A binder for this site on a CHY-type domain-containing protein from Actinomycetes had to satisfy mixed chemistry. The surface, mostly loops, set charged arginines beside histidines, cysteines and greasy side chains, so covering the nonpolar patches risked burying polar groups without partners.

Target sequence: MADPLIGGVGCPHWSTSRDIVAIRFHCCGRTYPCLHCHDEAEGHRIVTWPRALFDTGDAVLCRACGHWMTVQAYLDSGSCCPGCAASFNPGCSRHAHLYFDVDGV

Starting nanobody sequence: EVQLVESGGGLVQAGGSLRLSCAASGFTSDNYLGYWYRQAPGKQRVVVASITDNDRPYYSNSVKGRFTISRDNAKNTVYLQMNSLKPEDTAVYYCARIVLGRYRNIYHWGQGTQVTVSS

This is the structural model for those sequences.
């Protein structure tokens, strides 16, 4: 059974209608809606995205439309998908340090 | 004990190519995040490329399209193919591995290899 992230909202840990962001975790390249989903599924500690890689790759997924963003594009998005304009939960940016090396930015 | 040894550095003309190798000795796991860092004179050490345990590569914007990271688990080696080299690529290049673990991740660092690109 496939249960793709696209078209879904939230996870067992966060379930508002604006919980439509998923993170591709730098440590393993696998995508989860939140760090707790990652930790339940993976047997390793999170490694954050290093700052030098913020302008590269597909680090953040908008689940509303399937648009992938770099870390920097997500941080600059104003909690709004640049591909489809769907609103992200603005509280997700308060947790950015759990996924990305933003300390001292 | 795991040790990482870089090789392949040297002096090269702008526009040239080098291939760096990072061979691990001792026991190690394939479940690791591999890195190449560089440190230019007077600058902080920065990531230029990484590769996941399932071979997904990432590159800094300064090297994207010119450098290719890869790994060969049979030889326990991670590579950095560096093409179209520029003087600003001059740095000491370090490899690193983060062995991913349930309770903690374990970092291994190489000693570094000098790359010098002349104009």
């Amino acid at each position: 059974m496939a249960d793709p992230l696209i078209g879904g909202v939230g996870c067992p840990h966060w379930s508002t209608s604006r919980d439509i962001v998923a993170i591709r975790f730098h440590c393993c390249g696998r995508t989860y809606p939140c760090l707790h989903c990652h930790d339940e599924a993976e047997g390793h500690r999170i490694v954050t995205w290093p700052r030098a890689l913020f302008d590269t790759g597909d680090a953040v997924l908008c689940r509303a439309c399937g648009h992938w963003m770099t870390v920097q594009a997500y941080l600059d998005s104003g909690s709004c998908c640049p591909g489809c304009a769907a609103s992200f939960n603005p509280g997700c940016s308060r947790h950015a340090h759990l996924y990305f090396d933003v300390d001292g930015v | 004990e795991v040790q990482l040894v870089e090789s392949g550095g040297g002096l090269v003309q702008a526009g040239g190519s080098l291939r760096l190798s990072c061979a691990a000795s001792g026991f190690t796991s394939d479940n690791y995040l591999g890195y190449w860092y560089r440190q230019a004179p007077g600058k902080q050490r920065v990531v230029v490329a990484s590769i996941t345990d399932n071979d997904r590569p990432y590159y800094s914007n300064s090297v994207k399209g010119r450098f290719t990271i890869s790994r060969d688990n049979a030889k326990n080696t991670v590579y950095l193919q560096m093409n179209s080299l520029k003087p600003e690529d001059t740095a000491v290049y370090y490899c690193a591995r983060i062995v991913l673990g349930r309770y903690r991740n374990i970092y291994h660092w190489g000693q570094g290899t000098q790359v010098t690109v002349s104009s």

Numbering runs sequentially along each chain, without an antibody scheme. All structures and outcomes here were computed from predicted interfaces, not measured.

Round 1 tried Arg102Gln in the binder's CDR3 loop, where the arginine's backbone hydrogen-bonded to that of target Gly43. With this edit, predicted binding stayed flat, and the starting nanobody remained the working design. Glutamine kept the bond, which needed no side-chain atoms.

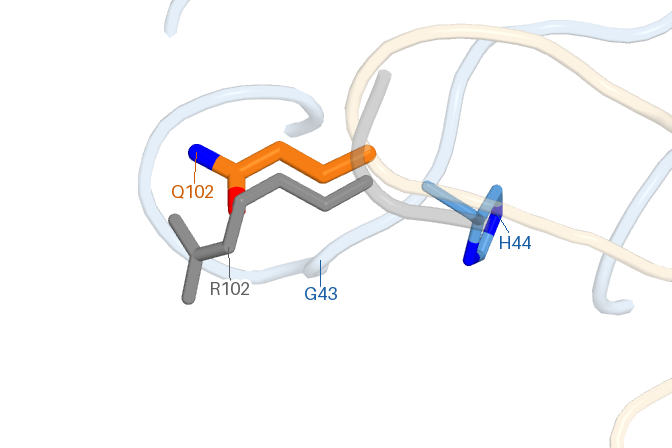
Arg102Gln beside target Gly43 and His44, with the old side chain gray, the new one orange and target residues blue. Here and below, any dashes link polar atoms that lie close in one sampled model; some don't hold up in repeat predictions, and the text doesn't count them.

Round 2 made Asp55Gly+Pro57Ala in CDR2, where neither residue had a steady target contact. Once both were made, the modelled interaction strengthened, and the pair entered the working design. The new residues made no steady contact either. Altered loop flexibility may have helped, but neither edit could be credited alone.

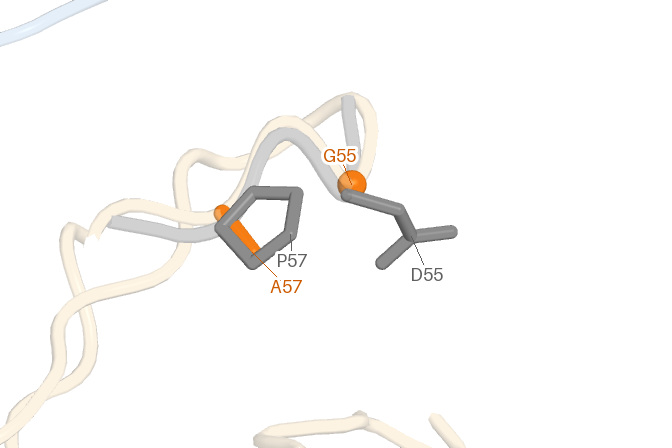
Asp55Gly+Pro57Ala, with no target residue close enough to draw.

Round 3 tested Leu100Tyr+Tyr107Glu. The leucine rested against target Cys27 and His44, while binder Tyr107 had no regular partner. The predicted effect was reduced engagement, so the pair was dropped. The new tyrosine kept both contacts and hydrogen-bonded to the Cys27 backbone, but binder Gly101 lost its backbone bond to target Arg45, and binder Lys64 left target Thr56. The larger ring may have displaced the loop.

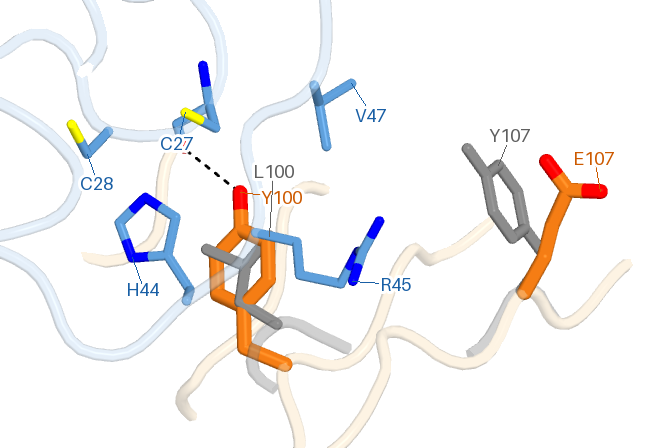
Leu100Tyr+Tyr107Glu with target Cys27, His44 and Arg45.

Round 4 applied Arg56Gln to a binder arginine lying against target Arg24, like charge beside like. Computed binding held level, and the edit was not kept. Glutamine made no steady contact, so lost packing may have offset any relief from repulsion.

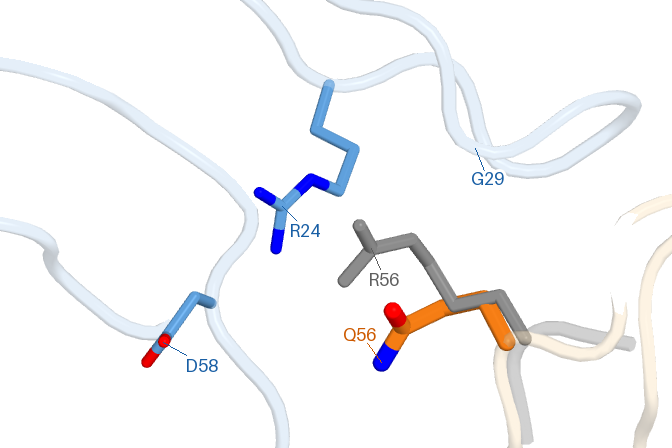
Arg56Gln near target Arg24, Gly29 and Asp58.

Round 5 combined Ile98Leu+Leu100Tyr, changing residues that touched target Val47 and target Cys27 and His44, respectively. With both in place, the predicted interaction was badly undermined, and they were discarded. No reliable binding pose emerged, hinting that this stretch of CDR3 was sensitive to side-chain shape.

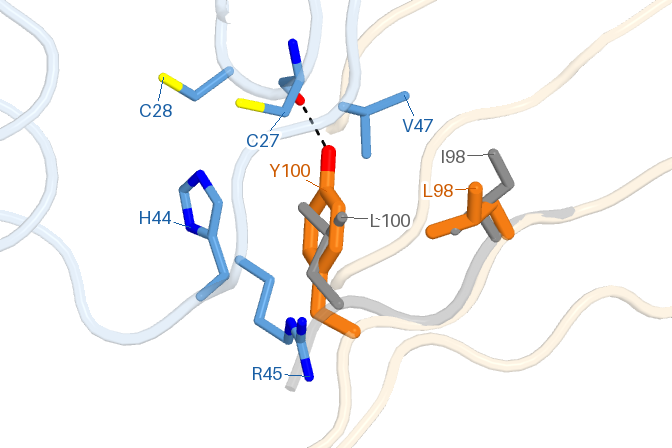
Ile98Leu+Leu100Tyr with target Cys27, His44 and Val47.

Round 6 tried Leu100Thr alone, at the same contact with target Cys27 and His44. Modelled engagement fell far below that of the working design, so leucine stayed. The variant could not be placed with confidence. Threonine, shorter and more polar, probably could not reproduce leucine's packing.

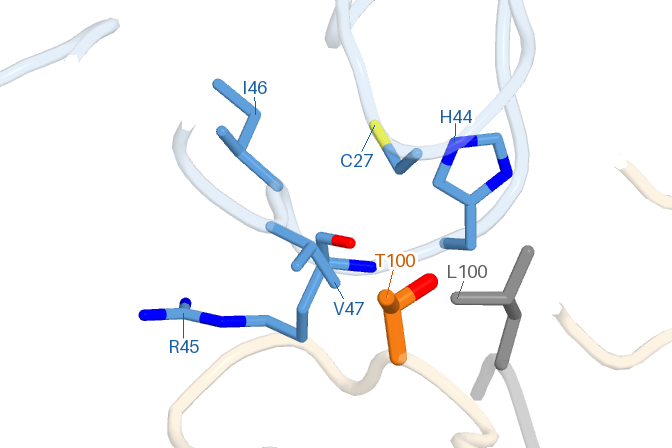
Leu100Thr laid onto the earlier design's pose, beside target Cys27, His44 and Arg45.

Round 7 made Tyr58Asp, replacing a binder ring that leaned on target Trp49. Predicted binding went up, and the edit was carried forward. Aspartate still touched Trp49 and added a salt bridge to target Arg24, a pairing of opposite charges that likely explained the gain.

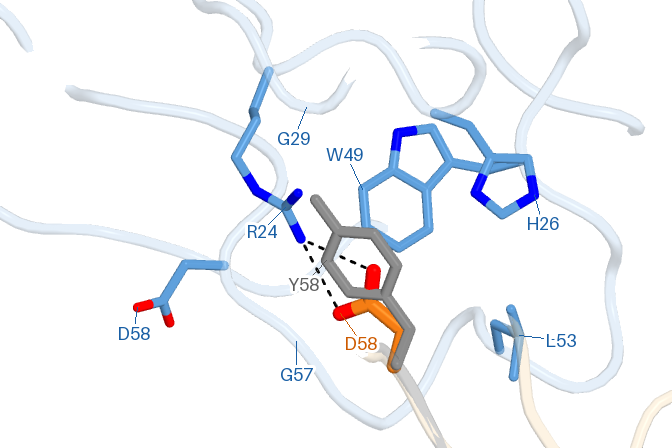
Tyr58Asp among target Arg24, His26 and Trp49.

Round 8 tested Arg56Ile+Tyr107Arg. Binder Arg56 still sat against target Arg24, and binder Tyr107 still lacked a steady contact. Once the edits were made, the computed interaction strengthened, and both joined the working design. Ile56 packed against target Gly29, while Arg107 found no partner. Binder Asn105 gained a hydrogen bond to the backbone of target Arg45, and binder Leu100 slipped off target Cys27. Removing repulsion while retaining some packing plausibly helped, though the edits were not separated.

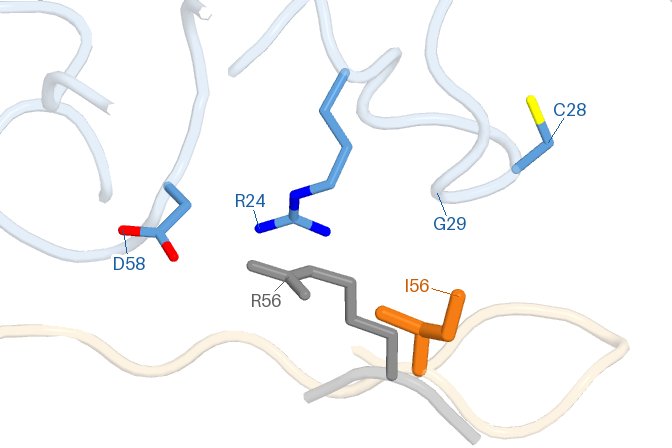
Arg56Ile near target Arg24, Cys28 and Gly29.

Round 9 paired Asp58Tyr+Leu100Tyr. The aspartate engaged target Arg24 and Trp49, and the leucine touched target His44. The predicted effect was sharply reduced engagement, and neither was kept. Tyr100 hydrogen-bonded to the backbone of target Cys27, and binder Asn61 picked up target Asp55. Those gains apparently could not repay the loss of the salt bridge and of binder Gly101's backbone bond to target Arg45.

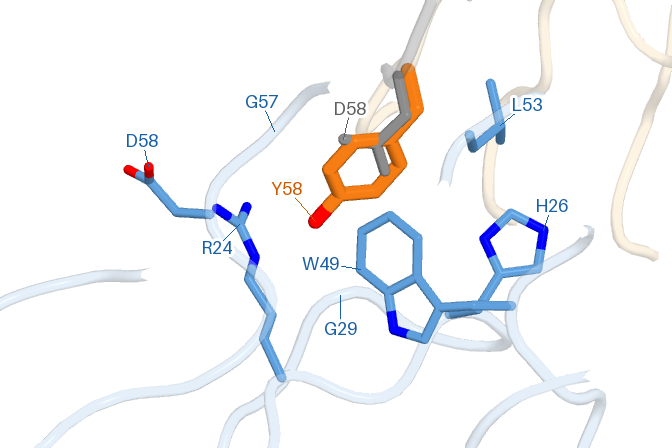
Asp58Tyr with target Arg24, Trp49 and Gly57.

Round 10 tried Leu33Tyr+Ser50Ala. In CDR1, Leu33 met target Val47, while binder Ser50 only grazed target His26 and Leu53. Expected binding dropped steeply, and the pair was set aside. The pose was too uncertain to show why, though crowding by tyrosine was one possibility.

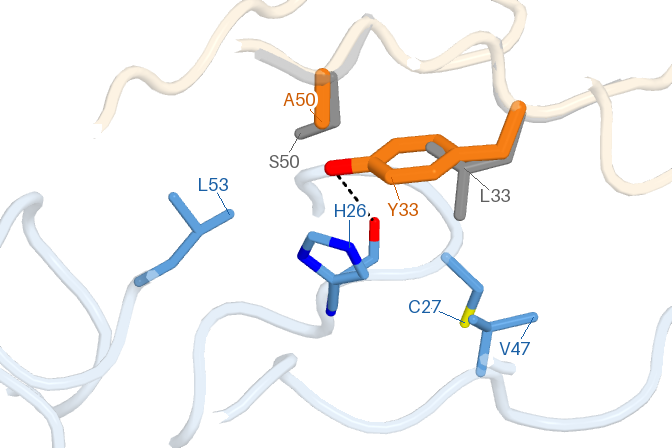
Leu33Tyr+Ser50Ala beside target His26, Val47 and Leu53.

Round 11 made Asp58Trp+Arg104Phe, replacing the partner of target Arg24 and Trp49 along with an arginine that brushed target Arg45. Afterward the modelled interaction was weaker, so the working design stood. Tryptophan spread across target Arg24, His26, Gly29 and Trp49, while phenylalanine only skimmed Arg45. Broader packing seemingly did not make up for the lost charge pair.

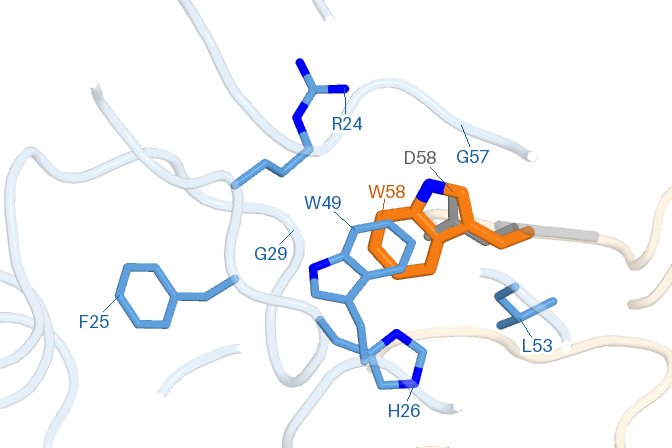
Asp58Trp among target Arg24, His26, Gly29 and Trp49.

Round 12 tested Tyr35Lys+Leu100Asn. The tyrosine hydrogen-bonded to target His26, and the leucine lay against target His44. Predicted engagement was greatly reduced, and both edits were dropped. No dependable pose remained. Burying a charge or an amide without a partner is costly, so either edit could have been responsible.

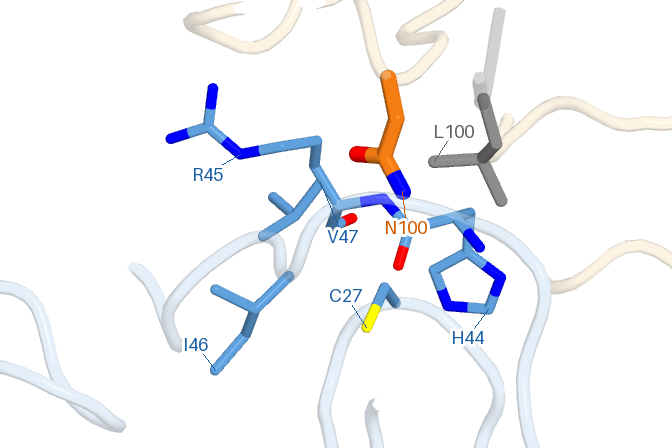
Leu100Asn laid onto the earlier design's pose, near target Cys27, His44 and Val47.

Round 13 applied Asp58Tyr alone, at the contact with target Arg24 and Trp49. Computed binding went down, and aspartate stayed. Tyrosine touched target Trp49 and Gly57, and binder Asn61 bonded to the backbone of target Asp55, but the salt bridge was gone. That loss was the likely cost, and the steeper fall in round 9 suggested that Leu100Tyr had added its own.

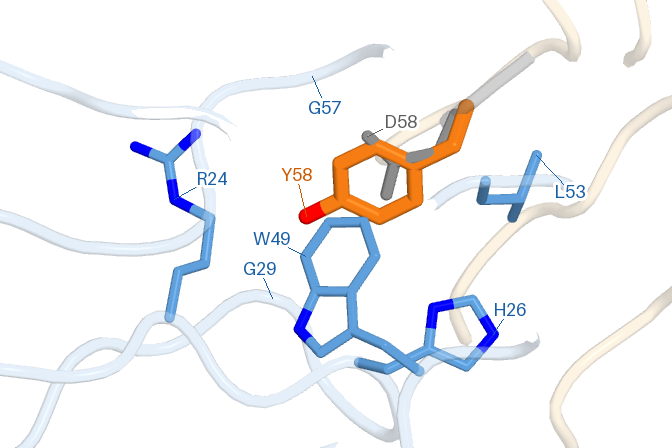
Asp58Tyr beside target Arg24, Trp49 and Gly57.

Round 14 tried Arg102Glu, reversing the charge of the residue whose backbone bonded to target Gly43. The predicted interaction was preserved, and the edit was not adopted. Glutamate made only glancing contact with target Gly43, His44 and Arg45, suggesting that neither the charge nor that bond was decisive.

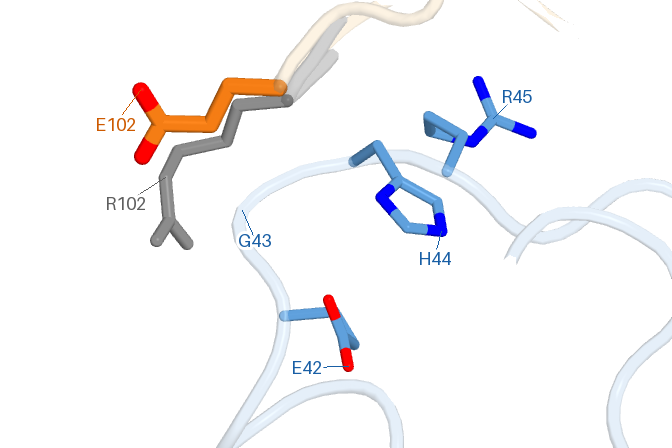
Arg102Glu alongside target Glu42, Gly43, His44 and Arg45.

Round 15 combined Ile56Tyr+Asp58Met. The isoleucine touched target Gly29, and the aspartate held target Arg24 and Trp49. Modelled engagement was comparable to that of the working design, which was retained. Tyr56 covered target Arg24 and Gly29 and hydrogen-bonded to the backbone of target Asp58. Met58 contacted target His26 and Trp49, and binder Leu33 also reached His26. Together, these contacts may have compensated for the missing salt bridge.

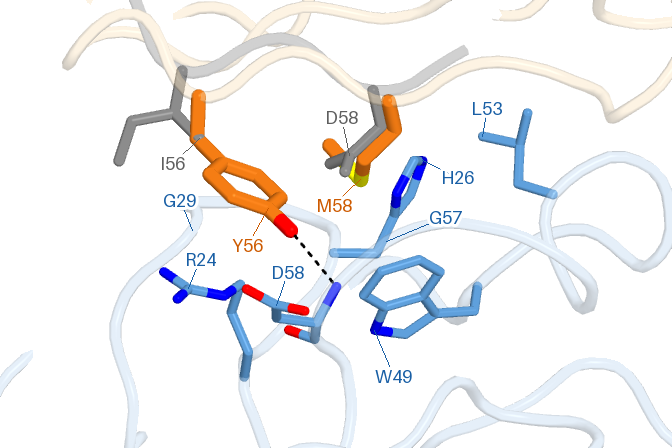
Ile56Tyr+Asp58Met with target Arg24, His26, Gly29, Trp49 and Asp58.

Round 16 made Ser50Tyr, where the serine lightly touched target His26 and Leu53. With this edit, predicted binding fell a long way, and serine stayed. Tyrosine packed against both, and binder Leu33 and Asn61 gained contacts, but binder Asp58 lost target Arg24 and Trp49. The ring probably pushed the interface into a less favorable arrangement.

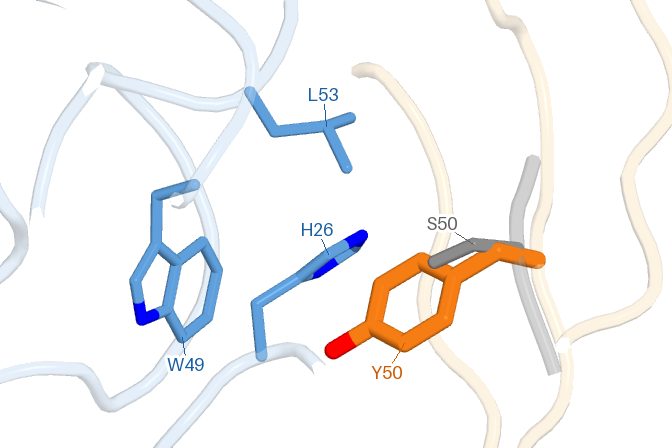
Ser50Tyr near target His26, Trp49 and Leu53.

The best design overall was the one from round 8, carrying Asp55Gly+Arg56Ile+Pro57Ala+Tyr58Asp+Tyr107Arg. It was predicted to bind far better than the start, with moderate confidence in its modelled interface.

Final sequence: EVQLVESGGGLVQAGGSLRLSCAASGFTSDNYLGYWYRQAPGKQRVVVASITDNGIADYSNSVKGRFTISRDNAKNTVYLQMNSLKPEDTAVYYCARIVLGRYRNIRHWGQGTQVTVSS

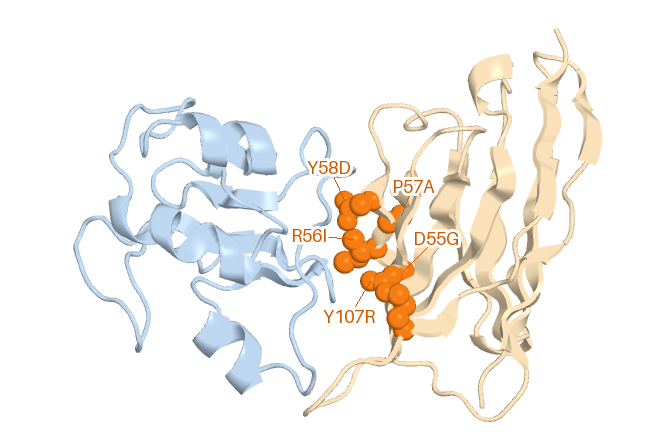
The whole final complex, with the target pale blue, the binder pale orange and side chains that differ from the start as orange spheres.

The predictions favored a binder that answered target Arg24 with an aspartate at position 58 and an uncharged packing residue, isoleucine, at 56. Tyrosine at 56 with methionine at 58 did about as well. Binder Leu33 and Ile98 supplied aliphatic contact with target Val47, binder Leu100 covered target His44, and binder Tyr35 hydrogen-bonded to target His26. CDR3 also held target Arg45 through the backbone, notably at binder Gly101, while the side chain at 102 mattered little.

On the binder, the predictions argued against tyrosine or small polar residues at 100, aromatic rings at 58 and bulk at 50. Edits at 33, 35 and 98 also fared poorly, though only paired edits were tried there. Above all, they favored preserving the existing fit over adding contacts that disturbed it.